# Fitting a nanobody to a helical site on a DUF465 protein

The site on this DUF465 domain-containing protein from Aureimonas poses a mixed chemical problem. It is mostly helical, with alanines, leucines, methionines and a phenylalanine lying among acidic and basic side chains. A binder has to bury nonpolar surface without stranding a charge away from water.

Every structure and outcome below is computed by a structural model, and none has been checked by experiment.

Target sequence: MGDQEQAALRLQASRLRQEHADFDAAINAMELLGCDRLQIQRMKKKKLAVKDRLQDVEDQIIPDISA

Starting nanobody: QVQLQESGGGLVQPGGSLRLSCTASESISLFIMMGWYRQISGKERELVARIIVPPGYMDYSDSVKGRFTITRDNTKNTVYLQMNSLKRGDTAVYYCNAVKIIGGDIEEIWGQGTQVTVSS

Structure prediction before any mutation:
Amino acid sequence: MGDQEQAALRLQASRLRQEHADFDAAINAMELLGCDRLQIQRMKKKKLAVKDRLQDVEDQIIPDISA
Amino acid sequence: QVQLQESGGGLVQPGGSLRLSCTASESISLFIMMGWYRQISGKERELVARIIVPPGYMDYSDSVKGRFTITRDNTKNTVYLQMNSLKRGDTAVYYCNAVKIIGGDIEEIWGQGTQVTVSS
């Protein structure tokens, strides 16, 4: 896999990590605000889907052991 | 303090369309969530649609899926709810809602509400 492909994967992983963190913050806020439990469960499912995509992307990244 | 101003409510016939607007007094990029709730007379306030602002994920109640669309315009600090194929059961007061984090605390902000009436 080429260097440009690896850079694109790392960028995608960075975006997915941020997306996961944003869902996590939203879910925590929904729980503290007492939002409907089914709504919270839907958000948790979406967060898990983002994590699954992140793991798929991360599995394709060659670790940078020189840094 | 953040203020939300709703507009666009009114009277419409079944099958008709309305577009609600919610303008924030601050940049909407500062919120973690924005959305619309409604209160049907005699019932509790319920979610209609929301955006988790980053990353832009949209969530809809099952009763409006396929008929309503939530969108945002960061340059106008406005979130829209396009309501198509309106039914009498959509009659409610619609409230804009936003959530932000200030100094580690969560702040929930509500608009004053706009009446939507679906009647022939």
């Amino acid at each position: 896999m080429g260097d440009q492909e690896q850079a694109a994967l790392r960028l995608q992983a960075s975006r997915l990590r941020q997306e996961h963190a944003d869902f996590d913050a939203a879910i925590n806020a929904m729980e503290l605000l007492g939002c409907d439990r089914l709504q919270i469960q839907r958000m948790k499912k979406k967060k898990l889907a983002v994590k699954d995509r992140l793991q798929d992307v991360e599995d394709q990244i060659i670790p940078d052991i020189s840094a | 303090q953040v203020q939300l101003q709703e507009s666009g409510g009114g009277l419409v016939q079944p099958g008709g369309s309305l577009r609600l607007s919610c303008t924030a007094s601050e940049s909407i990029s500062l919120f973690i969530m924005m959305g619309w709730y409604r209160q049907i007379s005699g019932k509790e306030r319920e979610l209609v649609a929301r955006i988790i602002v980053p990353p832009g994920y949209m969530d809809y109640s099952d009763s409006v899926k396929g008929r309503f669309t939530i969108t945002r315009d960061n340059t106008k600090n406005t979130v829209y709810l396009q309501m198509n194929s309106l039914k009498r059961g959509d009659t409610a007061v619609y409230y804009c809602n936003a959530v932000k984090i200030i100094g580690g605390d969560i702040e929930e902000i509500w608009g004053q509400g706009t009446q939507v009436t679906v009647s022939s």

Numbering runs sequentially along each chain rather than following an antibody scheme. Replacements are always in the nanobody, and target residues are identified as such. The starting nanobody has no reliable modelled position on the target.

## 1. Asp59→Gly and Glu108→Gln

This design ranks worse than the start and is set aside. It removes a negative charge from each of CDR2 and CDR3, but neither version docks convincingly, so contacts cannot explain the difference.

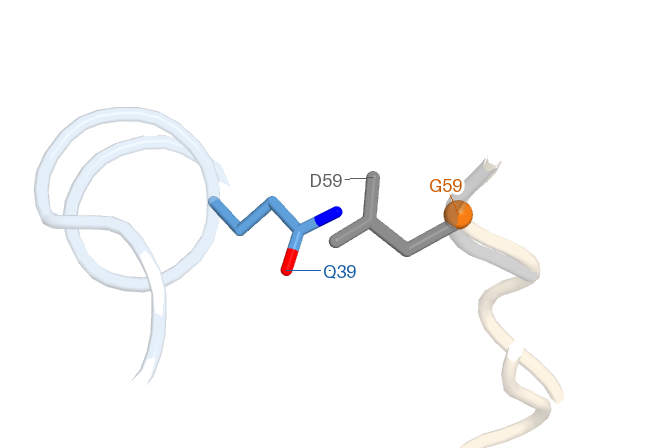
Asp59→Gly near target Gln39, with the old binder laid onto the new pose; old side chains are gray, new ones orange and target residues blue. These views use one predicted model apiece and draw its polar contacts as dashes; the description keeps to bonds found in a majority of the models.

## 2. Pro55→Lys and Tyr57→Phe

Predicted binding is essentially unchanged, and the starting sequence stays. CDR2 gains a positive charge and loses a hydroxyl, but the placement remains too uncertain to say what either side chain meets.

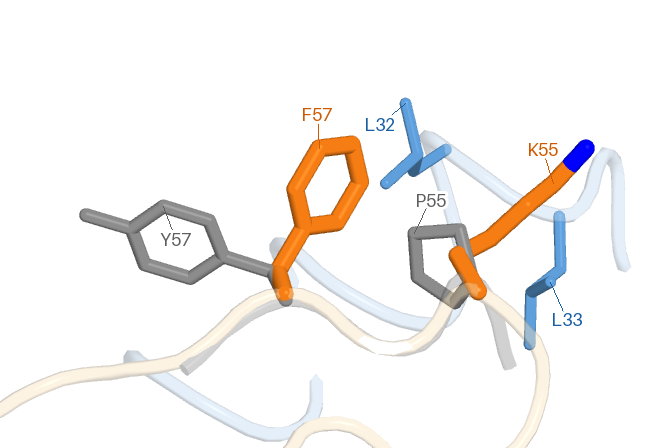
Pro55→Lys and Tyr57→Phe with target Leu32 and Leu33, the old binder laid onto the new pose.

## 3. Ile101→Asn, Asp105→Glu and Glu107→Gln

These CDR3 replacements come out ahead in the prediction, giving a new best design so far. The nanobody now adopts a credible pose, although none of the new residues touches the target consistently. Shedding a hydrophobic side chain and a negative charge may help the loop settle, but the contributions cannot be separated.

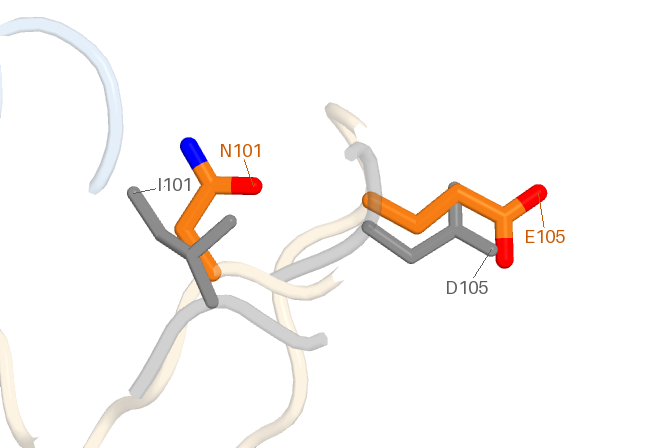
Ile101→Asn and Asp105→Glu, with no target residue close enough to draw.

## 4. Tyr57→Trp and Val99→Gly

The design ranks far worse and is discarded. In the best design so far, Tyr57 of CDR2 lies against target Phe23, Met43 and Lys46, while Val99 of CDR3 meets target Leu33. The variant no longer docks reliably. Tryptophan may be too large for its space, and glycine leaves no side chain to meet the leucine.

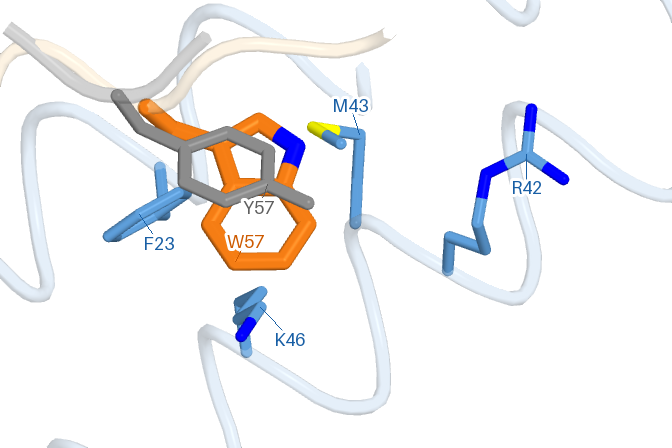
Tyr57→Trp among target Phe23, Arg42, Met43 and Lys46, with the variant laid onto the earlier pose.

## 5. Tyr57→Phe and Val99→Asn

This pair is predicted to be severely damaging and is not kept. Again there is no dependable pose. Phenylalanine retains the ring that met target Phe23, Met43 and Lys46, whereas asparagine offers a polar amide to target Leu33. That makes position 99 the likelier culprit, though the missing hydroxyl could also matter.

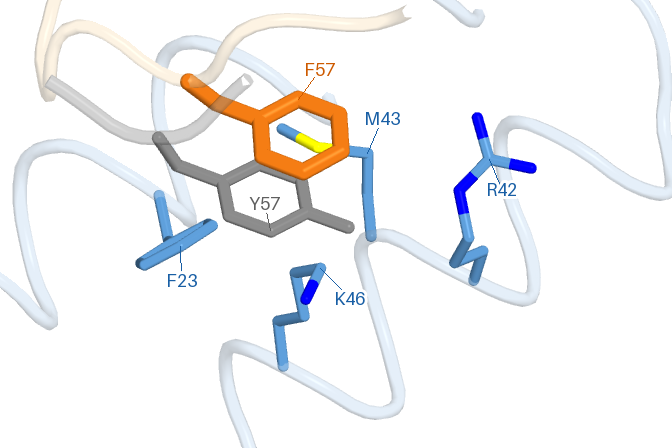
Tyr57→Phe beside target Phe23, Arg42, Met43 and Lys46.

## 6. Met33→Phe and Val53→Ile

Predicted affinity increases greatly, and both replacements join the best design so far. Phe33 in CDR1 rests against target Met30, as the methionine did, while CDR2 position 53 has no lasting target contact before or after. A broad, rigid ring may cover this nonpolar surface better, but an indirect effect of Ile53 remains possible.

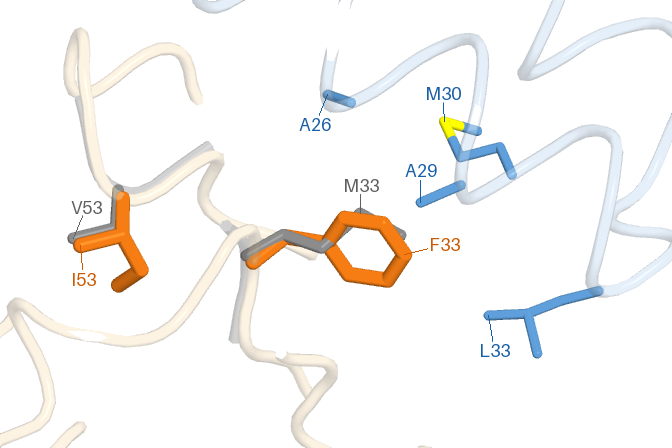
Met33→Phe and Val53→Ile, with target Ala26, Ala29, Met30 and Leu33.

## 7. Asp59→Asn and Ile106→Ala

The variant falls far behind in the prediction and is dropped. Asp59 had formed a salt bridge with target Arg42, and Ile106 of CDR3 had covered target Ala29 and Leu33. Neutralizing one and shortening the other plausibly weakens separate parts of the interface, and the model can no longer place the nanobody with confidence.

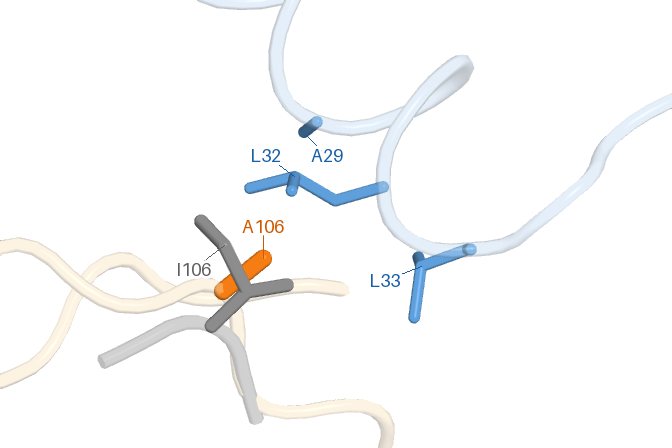
Ile106→Ala near target Ala29, Leu32 and Leu33.

## 8. Pro54→Gly and Ile102→Val

This design ranks far better and becomes the best design so far. Pro54 in CDR2 pressed against target Asp22, which glycine only grazes; CDR3 position 102 makes no persistent contact with either side chain. The new contacts appear in CDR1, where Ile32 reaches target Ala25 and Phe33 adds target Ala26 and Ala29. Removing the proline ring may let the nanobody sit closer to the helix, although Val102 could share the credit.

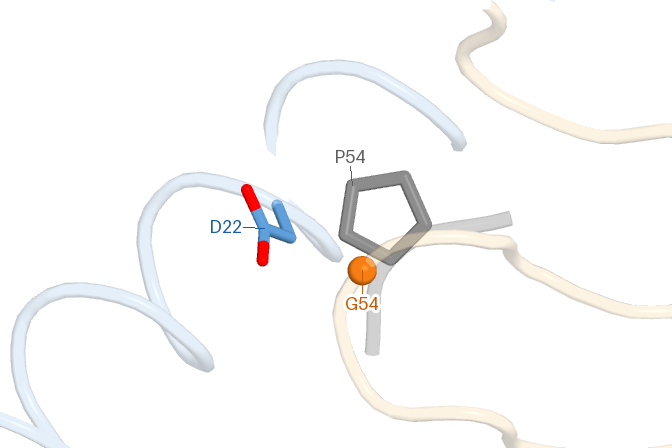
Pro54→Gly next to target Asp22.

## 9. Ile32→Met, Tyr57→Gln and Glu108→Trp

Predicted binding is sharply reduced, so none of these is retained. Previously Ile32 covered target Ala25 and Ala26, Tyr57 met target Phe23, Met43 and Lys46, and Glu108 lay against target Leu33. With all these contacts altered together and no trustworthy pose left, the loss cannot be assigned to one replacement.

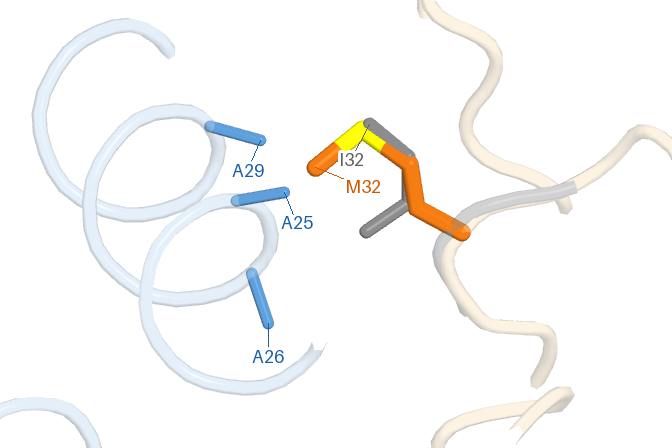
Ile32→Met near target Ala25, Ala26 and Ala29, with the variant laid onto the earlier pose.

## 10. Asp59→Asn and Glu108→Asp

Predicted affinity decreases, and the pair is rejected. Asp108 still meets target Leu33, but Asn59 gives up the salt bridge to target Arg42 and only brushes target Gln39 and Met43. The nanobody's Asp62 pairs with the arginine instead, while Arg50 in CDR2 loses its hydrogen bond to target Gln39 and Phe33 leaves target Ala29. The substitute salt bridge apparently does not make up for the rearrangement.

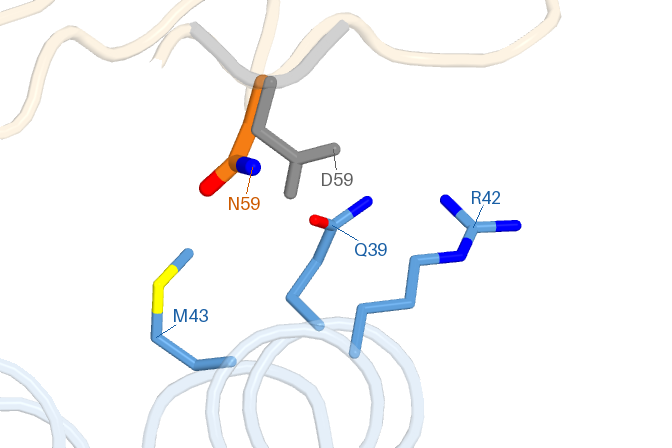
Asp59→Asn with target Gln39, Arg42 and Met43.

## 11. Phe33→Ile and Asp59→Tyr

The design ranks worse and is not carried forward. Ile33 keeps target Ala26 and Met30 but misses Ala29. Tyr59 leans against target Gln39 and Arg42 without the charge needed for a salt bridge, and framework Leu47 loses its contact with that glutamine. Either replacement could account for the decline.

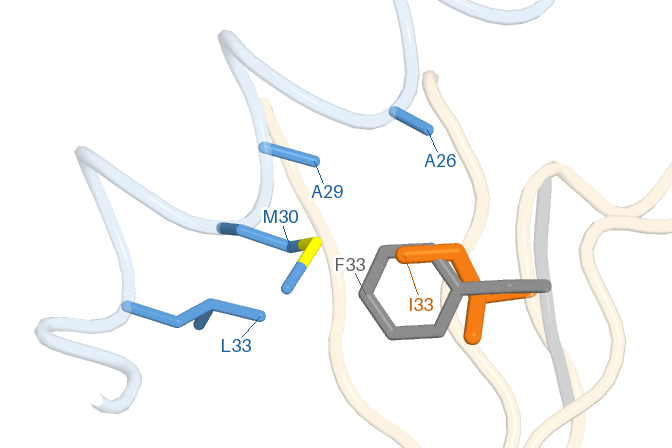
Phe33→Ile facing target Ala26, Ala29, Met30 and Leu33.

## 12. Arg50→Tyr, Asp59→Gln and Val99→Trp

This combination comes out far behind in the prediction and is discarded. It replaces the residues that hydrogen-bonded to target Gln39, paired with target Arg42 and touched target Leu33, respectively. No convincing pose survives. Lost polar pairing and crowding by the tryptophan are both reasonable explanations.

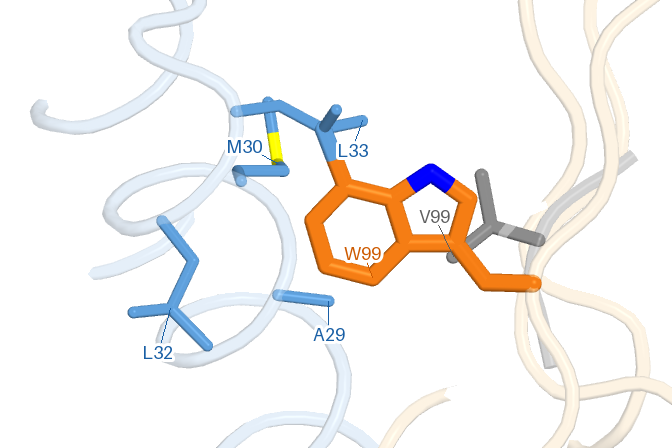
Val99→Trp with target Ala29, Met30, Leu32 and Leu33.

## 13. Phe33→Leu and Ile52→Val

These replacements are predicted to be tolerated, with no clear gain, so the best design so far stands. Leu33 retains target Ala26 and Met30 while losing Ala29, and Val52 in CDR2 keeps the isoleucine's contacts with target Ala26 and Met43. The Ala29 contact therefore looks dispensable, which shifts suspicion in design 11 toward Tyr59 or the different branching of Ile33.

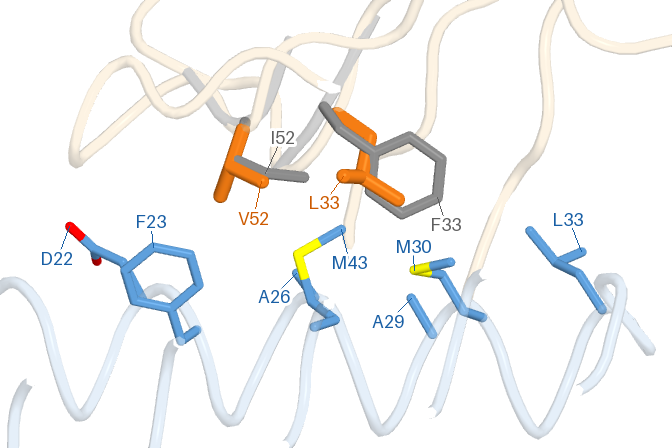
Phe33→Leu and Ile52→Val, with target residues including Phe23, Ala26, Ala29, Met30 and Met43.

## 14. Gly54→Arg and Tyr57→Gln

The design ranks far worse and is set aside. Where glycine hardly reached target Asp22, arginine makes close contact and a salt bridge. Gln57 keeps the tyrosine's neighbours, target Phe23, Met43 and Lys46, and Ile52 also reaches Phe23. However, Ile32 loses target Ala25, and Phe33 loses target Ala26 and Ala29: the very contacts gained in design 8. Bulk at position 54 may hold CDR1 off the helix, and glutamine is probably a poor substitute for an aromatic ring.

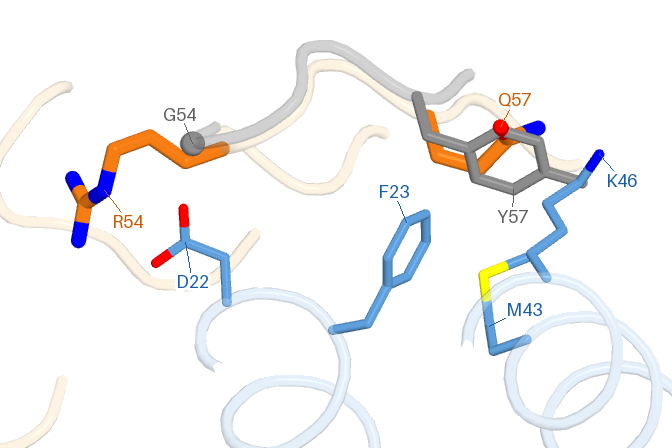
Gly54→Arg and Tyr57→Gln, with target Asp22, Phe23, Met43 and Lys46.

## 15. Ile52→Val and Tyr57→Val

Predicted binding is reduced, and the pair is not kept. Val52 preserves the contacts with target Ala26 and Met43, while Val57 still meets target Phe23 and Lys46 but falls short of Met43. Since Val52 was tolerated in design 13, losing the tyrosine's reach is the more probable cause.

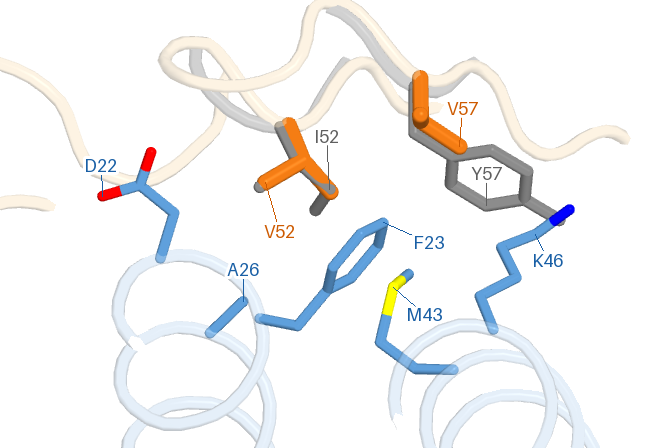
Ile52→Val and Tyr57→Val, with target Asp22, Phe23, Ala26, Met43 and Lys46.

## 16. Ile52→Lys and Tyr57→Leu

The pair is predicted to be highly damaging and is dropped. The model finds no secure placement. Lysine would bring a charge to the spot where Ile52 met target Ala26 and Met43, which is likely costly, and leucine lacks the flat face that Tyr57 offered target Phe23, Met43 and Lys46.

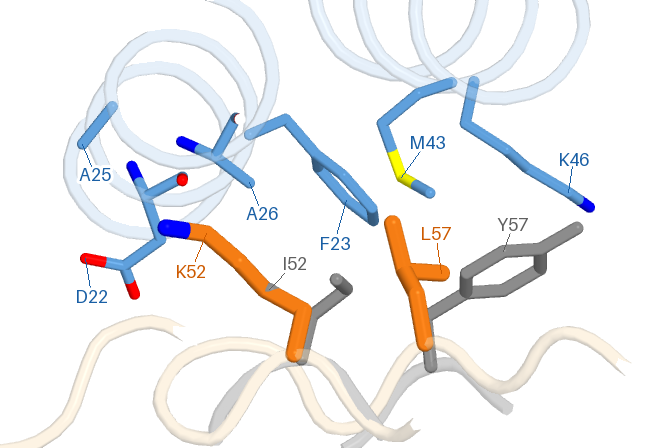
Ile52→Lys and Tyr57→Leu, with target residues including Phe23, Ala26, Met43 and Lys46, the variant laid onto the earlier pose.

## 17. Phe33→Leu, Ile52→Val and Met58→Lys

Predicted affinity stays about level, and the best design so far is retained. Leu33 again holds target Ala26 and Met30 but not Ala29, and Val52 touches target Phe23 as well as Ala26 and Met43. CDR2 position 58 has no regular target contact as methionine or lysine, and comparison with design 13 suggests that it accepts the charge.

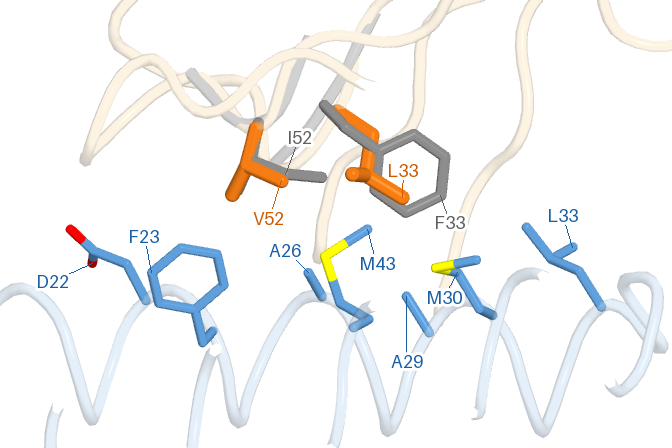
Phe33→Leu and Ile52→Val, with target residues including Phe23, Ala26, Met30 and Met43.

## What this target wants from a binder

Design 8 is the best overall, ranking far better than the start with a confidently predicted interface. It carries Met33→Phe, Val53→Ile, Pro54→Gly, Ile101→Asn, Ile102→Val, Asp105→Glu and Glu107→Gln.

Final nanobody: QVQLQESGGGLVQPGGSLRLSCTASESISLFIFMGWYRQISGKERELVARIIIGPGYMDYSDSVKGRFTITRDNTKNTVYLQMNSLKRGDTAVYYCNAVKNVGGEIQEIWGQGTQVTVSS

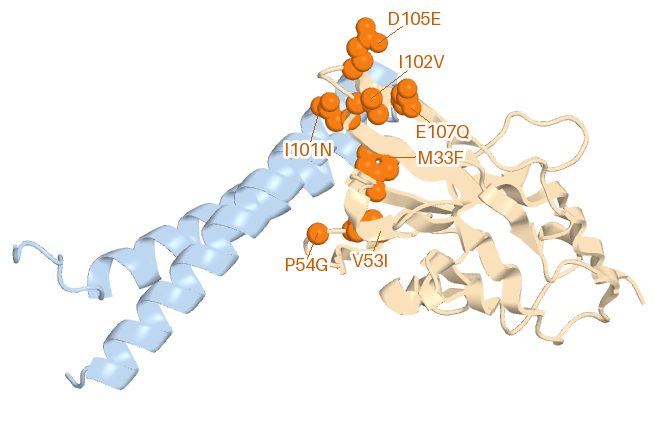
The final complex, with the target pale blue, the nanobody pale orange and side chains that differ from the start as orange spheres.

The predictions favor nonpolar cover for the target helix from Ala25 to Leu33, supplied by the nanobody's Ile32, Phe33, Val99 and Ile106, with Glu108 alongside. Leucine appears acceptable at position 33. In CDR2 they favor isoleucine or valine at 52, against target Ala26 and Met43, and tyrosine at 57, spanning target Phe23, Met43 and Lys46. Pro55 lies against target Glu19, Asp22 and Phe23, and glycine next door at 54 seems to allow a close approach.

On the polar side, the preferred arrangement pairs Asp59 with target Arg42 and hydrogen-bonds Arg50 to target Gln39, which framework Leu47 also touches.

Replacements always came in combination, so advice on single positions is inferred. The predictions argue against neutralizing Asp59, putting a charge at 52, giving up Tyr57 or Val99, shortening Ile106, or adding bulk at 54, even when that bulk brings a new salt bridge.